# Designing a minibinder for the dinitrogenase iron-molybdenum cofactor biosynthesis protein

Target sequence: MKIAIPMDDKTMEGDVCISFGRAPYFLFYDIETKDVVFIENSAATSQGGAGIKAAQMVVDNQVDALLTPRCGENAAEVLNAANVKIYKTSSASVQDNIAAFEEGTLPLLDEIHAGFHGHGGK

Starting binder: SNPFAGFSPGQVREAIRILRAQIRETQRMYFEAAARGESERTVDDLFNKADRLLRLLNQAEAL

The predicted pose of the binder on its target:
């Protein structure tokens, strides 16, 4: 199982970035092998549609889940169409959020996103 | 246009340092506000501030 996490820095001691589309990096983490890969987010420099472009990059990297504090409606549609589950991060610590995901205590973002306004991910 | 285009390399590095500190603080406030259940508007304002700072950071790092 491979997960994606938007990151402020390219280190496991770095923080989860709250802007999914504008994050400087993505962490791609394999739960089984514990492989860690950081990739620069090319969508971050887009004038518009950064969330959709970041979502496409996540889909192209064959991940099963995205861990993020927030995700816009249009980006979520891209991820859902590709069967990428979206989980809500509760803190800045990437390692704490990975641990919560592995323990099954990290909630799905869909519950909150569906009842929210469409301004996330701008 | 890039707002940092006229900066020296040293000025760009200093701008990046300042932006990263501001982003870190803004994200800390976001997670704290969300955890306290503060208003949707407060949480959204923090998100939008971090997003604007991230756009600036990305422009500075492109140089």
């Amino acid at each position: 199982m491979k997960i994606a996490i938007p990151m402020d820095d390219k280190t496991m001691e770095g923080d989860v970035c709250i802007s999914f589309g504008r994050a400087p990096y993505f962490l791609f983490y394999d739960i089984e092998t514990k492989d860690v890969v950081f990739i620069e987010n090319s969508a971050a420099t887009s004038q518009g549609g950064a969330g959709i472009k970041a979502a496409q990059m996540v889909v192209d990297n064959q991940v099963d889940a995205l861990l993020t504090p927030r995700c816009g409606e249009n980006a979520a549609e891209v991820l859902n169409a590709a069967n990428v589950k979206i989980y809500k991060t509760s803190s800045a610590s990437v390692q704490d959020n990975i641990a919560a995901f592995e323990e099954g205590t990290l909630p799905l973002l869909d519950e909150i996103h569906a009842g929210f306004h469409g301004h996330g991910g701008k | 246009s890039n707002p940092f285009a006229g900066f020296s390399p040293g000025q760009v590095r200093e701008a990046i340092r300042i932006l990263r500190a501001q982003i870190r603080e803004t994200q800390r406030m976001y997670f704290e506000a969300a955890a306290r259940g503060e208003s949707e508007r407060t949480v959204d304002d923090l998100f939008n501030k971090a997003d604007r700072l991230l756009r600036l950071l990305n422009q500075a790092e492109a140089l």

All structures and binding effects here are computed predictions that only experiments could confirm.

## The two helices and their contacts

The first variant combined F31L and D51N and scored far below the starting design. In the binder's first helix, F31 had rested against target I18, P69 and S90 through A92, while D51, in the second, had hydrogen-bonded to target S19. The variant had no reliable predicted placement. Leucine offers less surface and asparagine lacks the charge, but their effects could not be separated.

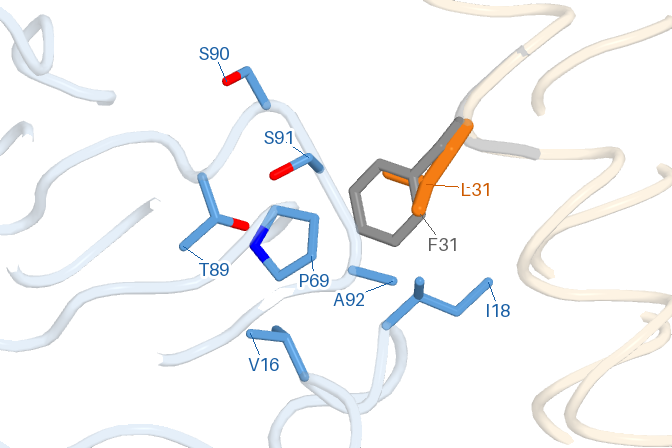
F31L laid onto the earlier pose near target I18, P69 and A92, with the old side chain gray, the new one orange and target residues blue. Each close-up shows one of several predicted models, with close polar atoms joined by dashes; the description keeps to bonds found in a majority of the models.

L54F scored level with the running best, still the starting design. The second-helix leucine had touched target C17, R22 and P24, and the ring exchanged P24 for S19. Binder hydrogen bonds to S19 and the R22 backbone disappeared, perhaps offsetting any benefit from the added bulk.

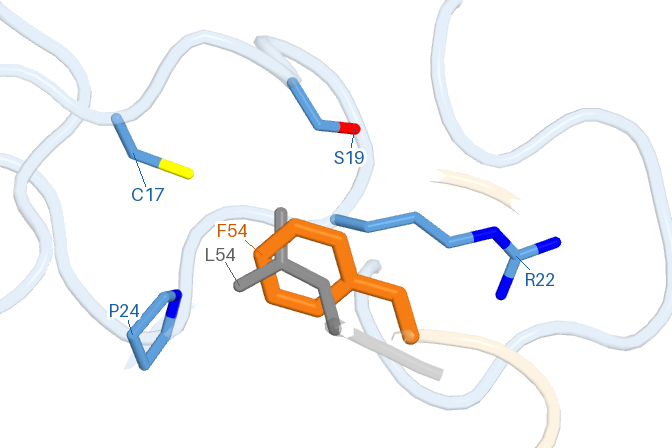
L54F with target C17, S19, R22 and P24.

Pairing E40M with D44N in the second helix also left the score about even. Binder E40 had only grazed target F116, and methionine found no lasting partner. At binder position 44, a salt bridge to target R70 became a hydrogen bond, suggesting that a neutral polar group could serve there.

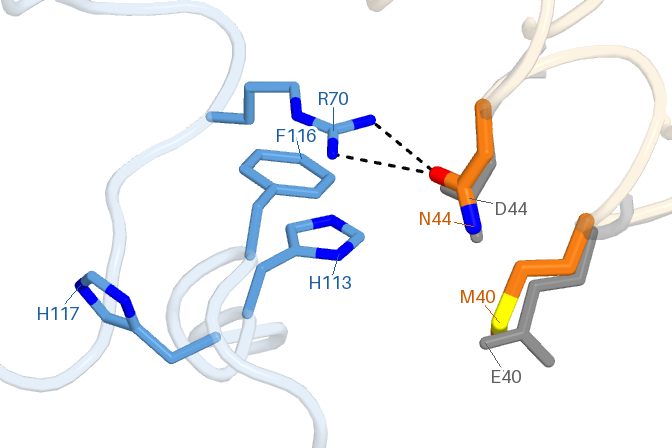
D44N and E40M with target R70, H113 and F116.

With V43D and F47E, the design scored below the running best. Both new second-helix acids formed salt bridges with target R70, which binder V43 had scarcely reached. Position 47 gave up its packing against target I18 and S19. Clustering acids beside binder D44 may have cost more in repulsion and lost hydration than the bridges returned.

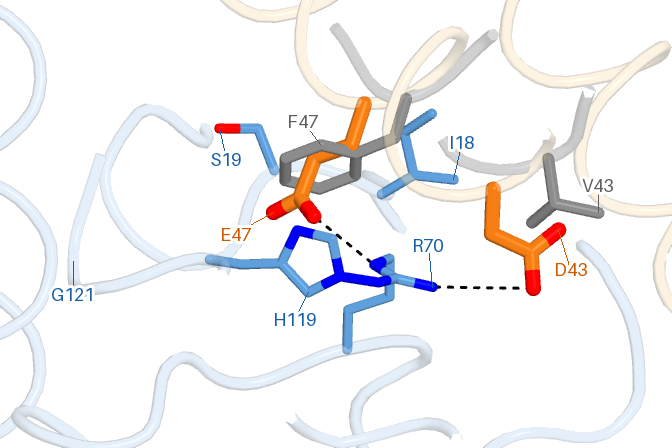
F47E and V43D with target I18, S19 and R70.

The variant carrying E40L and A50F scored far below the running best and had no dependable binding arrangement. Binder E40 had been peripheral, whereas A50, in the second helix, lay directly against target I18. Crowding by the large ring was a plausible cause, although that swap was never tested alone.

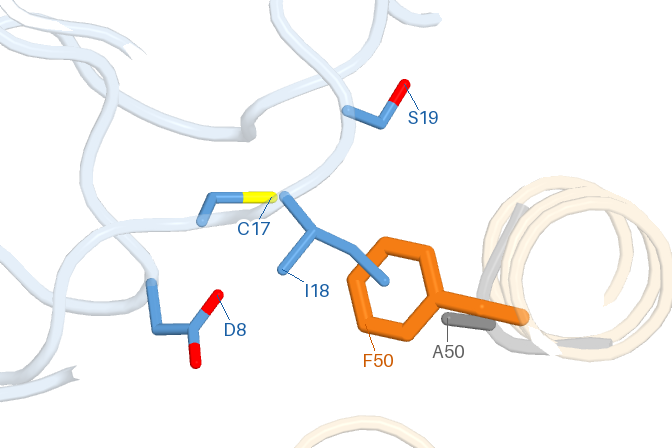
A50F with target C17, I18 and S19.

F31E together with F47L scored below the running best. The binder shifted, and position 31 left its largely nonpolar patch to sit near target D8 and D15, whose negative charges would be expected to repel glutamate. Binder L47 kept target I18 and R70, trading S19 for P69. Hydrogen bonds to target D8 and S19 were also lost.

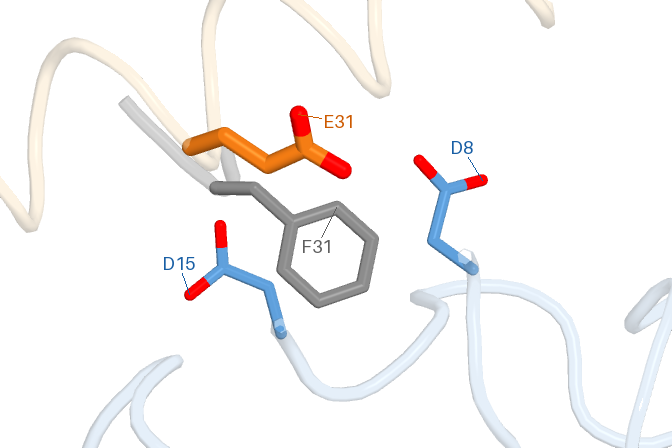
F31E near target D8 and D15, with the old binder laid onto the new pose.

On its own, E40M scored about the same as the running best. The faint contact with target F116 again vanished, as did a hydrogen bond from binder N58 to the target's R22 backbone. Position 40 appeared to contribute little.

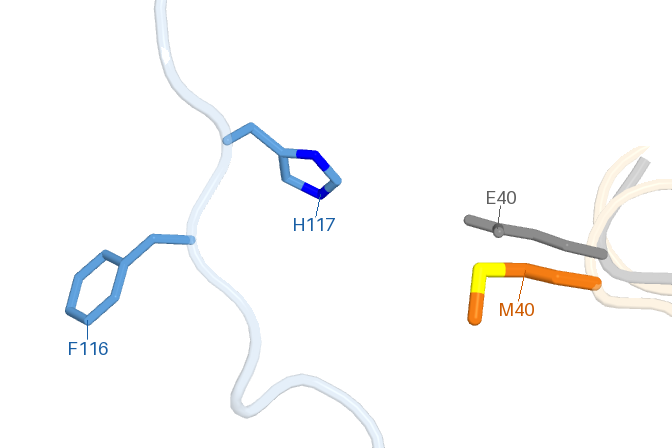
E40M with target F116 and H117.

Combining Y30A and D44N gave a score far below the running best, with no trustworthy placement. Binder Y30, in the first helix, had covered target I18 and P69, and D44 had paired with target R70. Since D44N had been tolerated earlier, removing the tyrosine ring was the likelier cause.

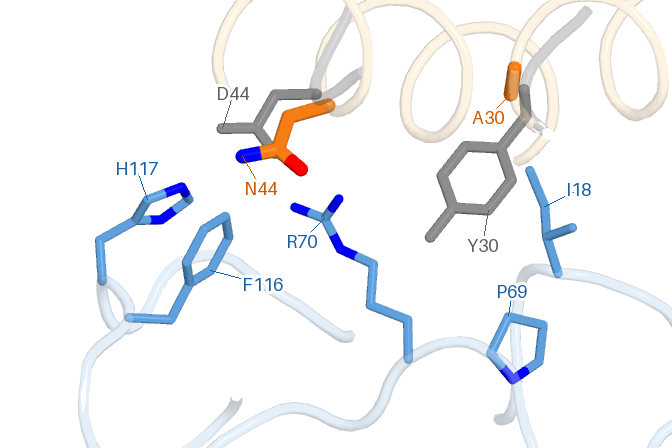
Y30A and D44N laid onto the earlier pose near target I18, P69 and R70.

L54Y with R55W scored below the running best, and the model could not settle on a complex. Both binder positions had packed against target R22, with R55 bringing a like charge close to it. Adjacent large rings may have fitted poorly, even though phenylalanine alone had been accommodated at 54.

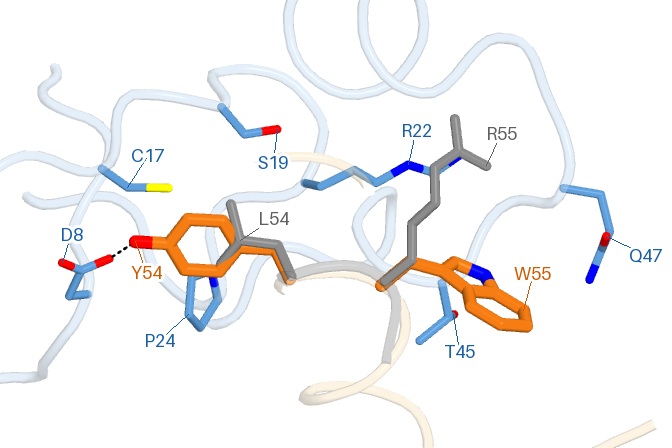
L54Y and R55W with target C17, R22 and P24.

Next came Q27V and D44K, which scored far below the running best and left the binder's placement uncertain. First-helix Q27 had touched target C17 and I18 and hydrogen-bonded to D8 and the I18 backbone, bonds a valine side chain cannot make. Lysine put a positive charge where D44 had attracted target R70. Either swap could have been responsible.

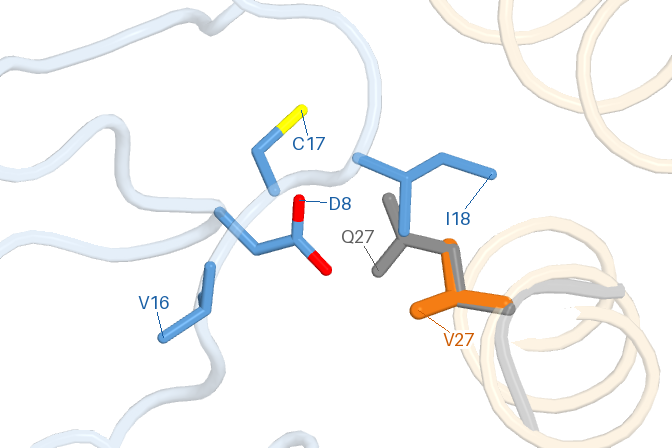
Q27V laid onto the earlier pose near target D8, C17 and I18.

## The target's 88–92 and 22–24 segments

F31W with E40Q scored above the starting design and became the running best. Binder W31 kept the phenylalanine's partners and extended to target V16 and T89, while Q40 merely brushed target R70 and H113. Some binder packing against target C17 and P24 was lost. Wider coverage by the tryptophan seemed the likelier source of the gain.

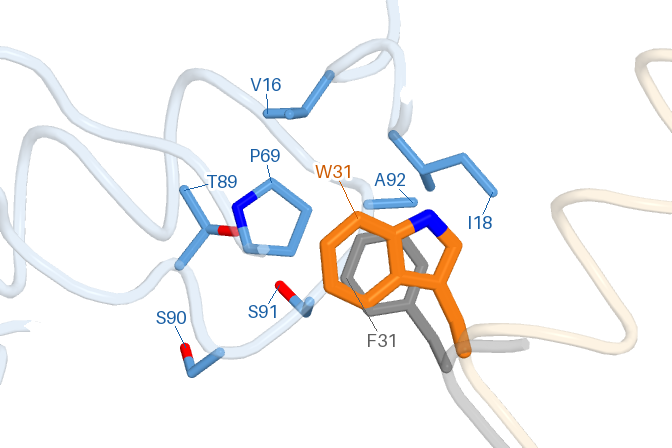
F31W with target V16, I18, P69 and T89 through A92.

Added to that design, N58Y scored above it and was carried forward. Near the end of the binder's second helix, asparagine had touched target A44 and hydrogen-bonded to its backbone. Tyrosine bonded to the target's R22 backbone instead and packed against R22, A44 and T45. A broad ring with a polar tip apparently suited these loops.

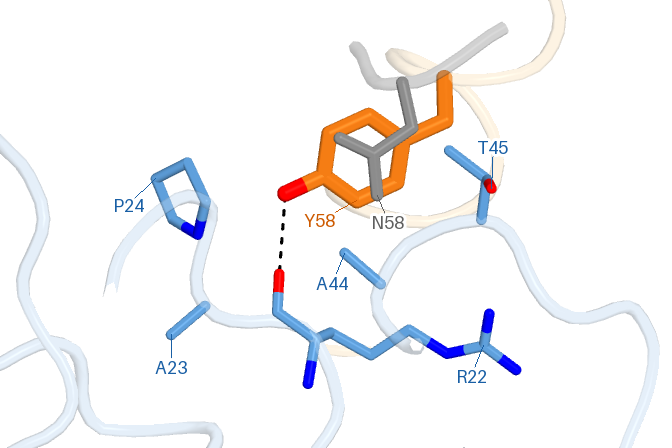
N58Y with target R22, A44 and T45.

A34D and F47H together scored above the running best, and both swaps were kept. First-helix A34 had had no steady partner, but aspartate formed a salt bridge with target K88. Binder H47 retained only target R70, releasing I18 and S19, and binder Y58 stopped packing against target R22. The new charge pair offered a plausible explanation, though neither swap was isolated.

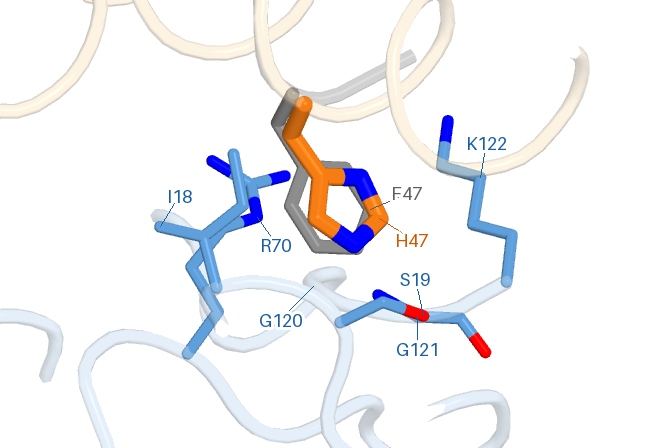
F47H with target I18, S19 and R70.

R55E scored on a par with the running best and was not adopted. It removed a binder positive charge beside target R22, and binder Y58 regained its packing there. Glutamate still touched R22 but formed no salt bridge, which may be why reversing the charge achieved so little.

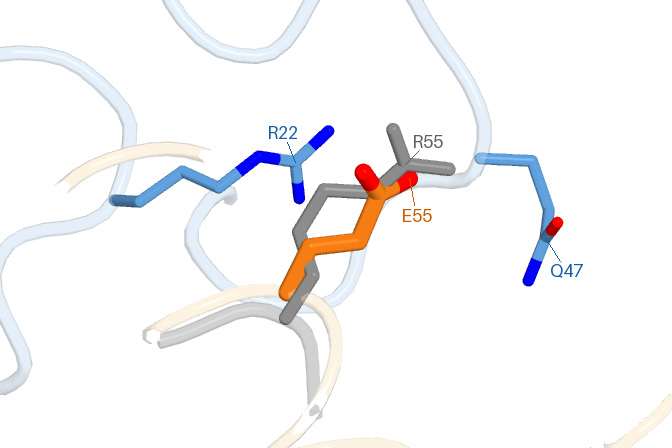
R55E with target R22 and Q47.

## The surface around target I18 and P69

Y30L scored far below the running best. Binder Y30 had by then spanned target I18, P69 and R70, and with leucine no convincing complex emerged. Taken with the alanine variant, this suggested that the site needed tyrosine's flat ring or its reach, beyond simple hydrophobicity.

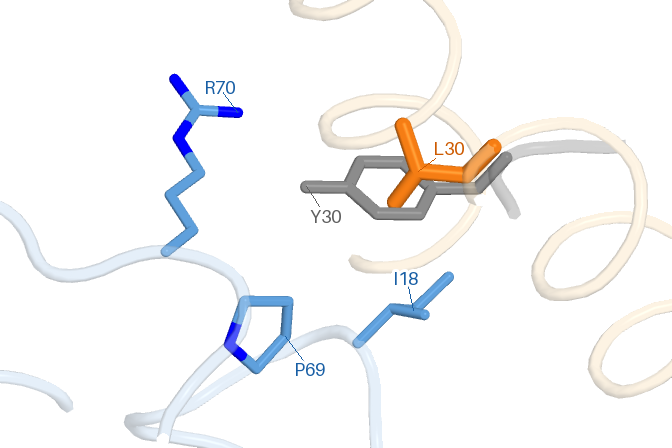
Y30L with target I18, P69 and R70.

The reversal W31F scored below the running best. Binder F31 kept the tryptophan's partners except target T89. This single swap supported the inference that the larger ring contributed to predicted binding, probably by covering the patch more fully.

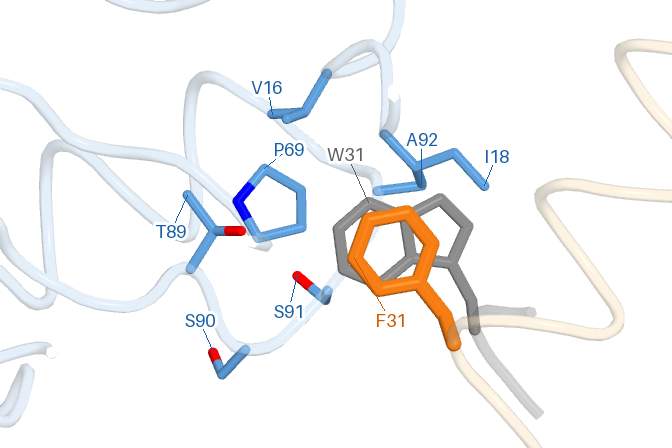
W31F with target V16, I18, P69 and T89 through A92.

## What this target wants from a binder

The best design carried F31W, A34D, E40Q, F47H and N58Y. It scored far above the start and had a confidently predicted interface.

Final binder: SNPFAGFSPGQVREAIRILRAQIRETQRMYWEADARGESQRTVDDLHNKADRLLRLLYQAEAL

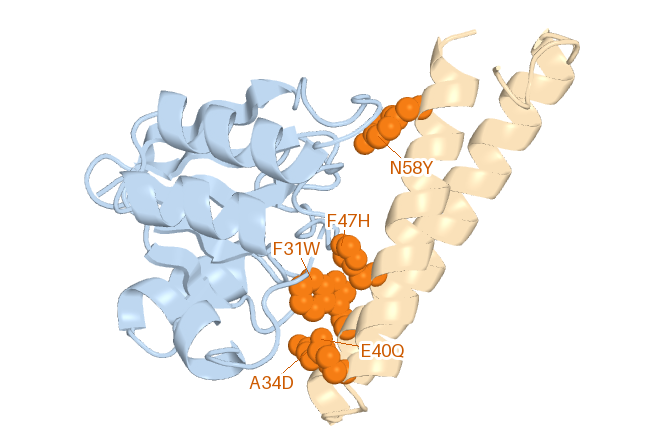
The final complex, with the target pale blue, the binder pale orange and side chains that differ from the start as orange spheres.

The predictions favored aromatic binder residues over the target's I18 and P69 surface: tyrosine at 30, and tryptophan at 31 reaching to target T89. Another tyrosine at binder position 58 suited the target's R22 backbone, A44 and T45.

Around these, the favored design kept a small A50 against target I18 and polar partners for nearby groups: binder Q27 for target D8 and the I18 backbone, D34 for K88, D44 for R70, and D51 for S19. Support for these choices came from combined swaps and was less certain. Binder positions 40 and 55 were permissive, 54 accepted leucine or phenylalanine, and histidine served at 47.

The predictions argued most clearly against shrinking the binder's rings at 30 and 31. More tentatively, they disfavored an acid at 31, bulk at 50, paired large rings at 54 and 55, valine at 27, lysine at 44, and extra acids crowded around target R70.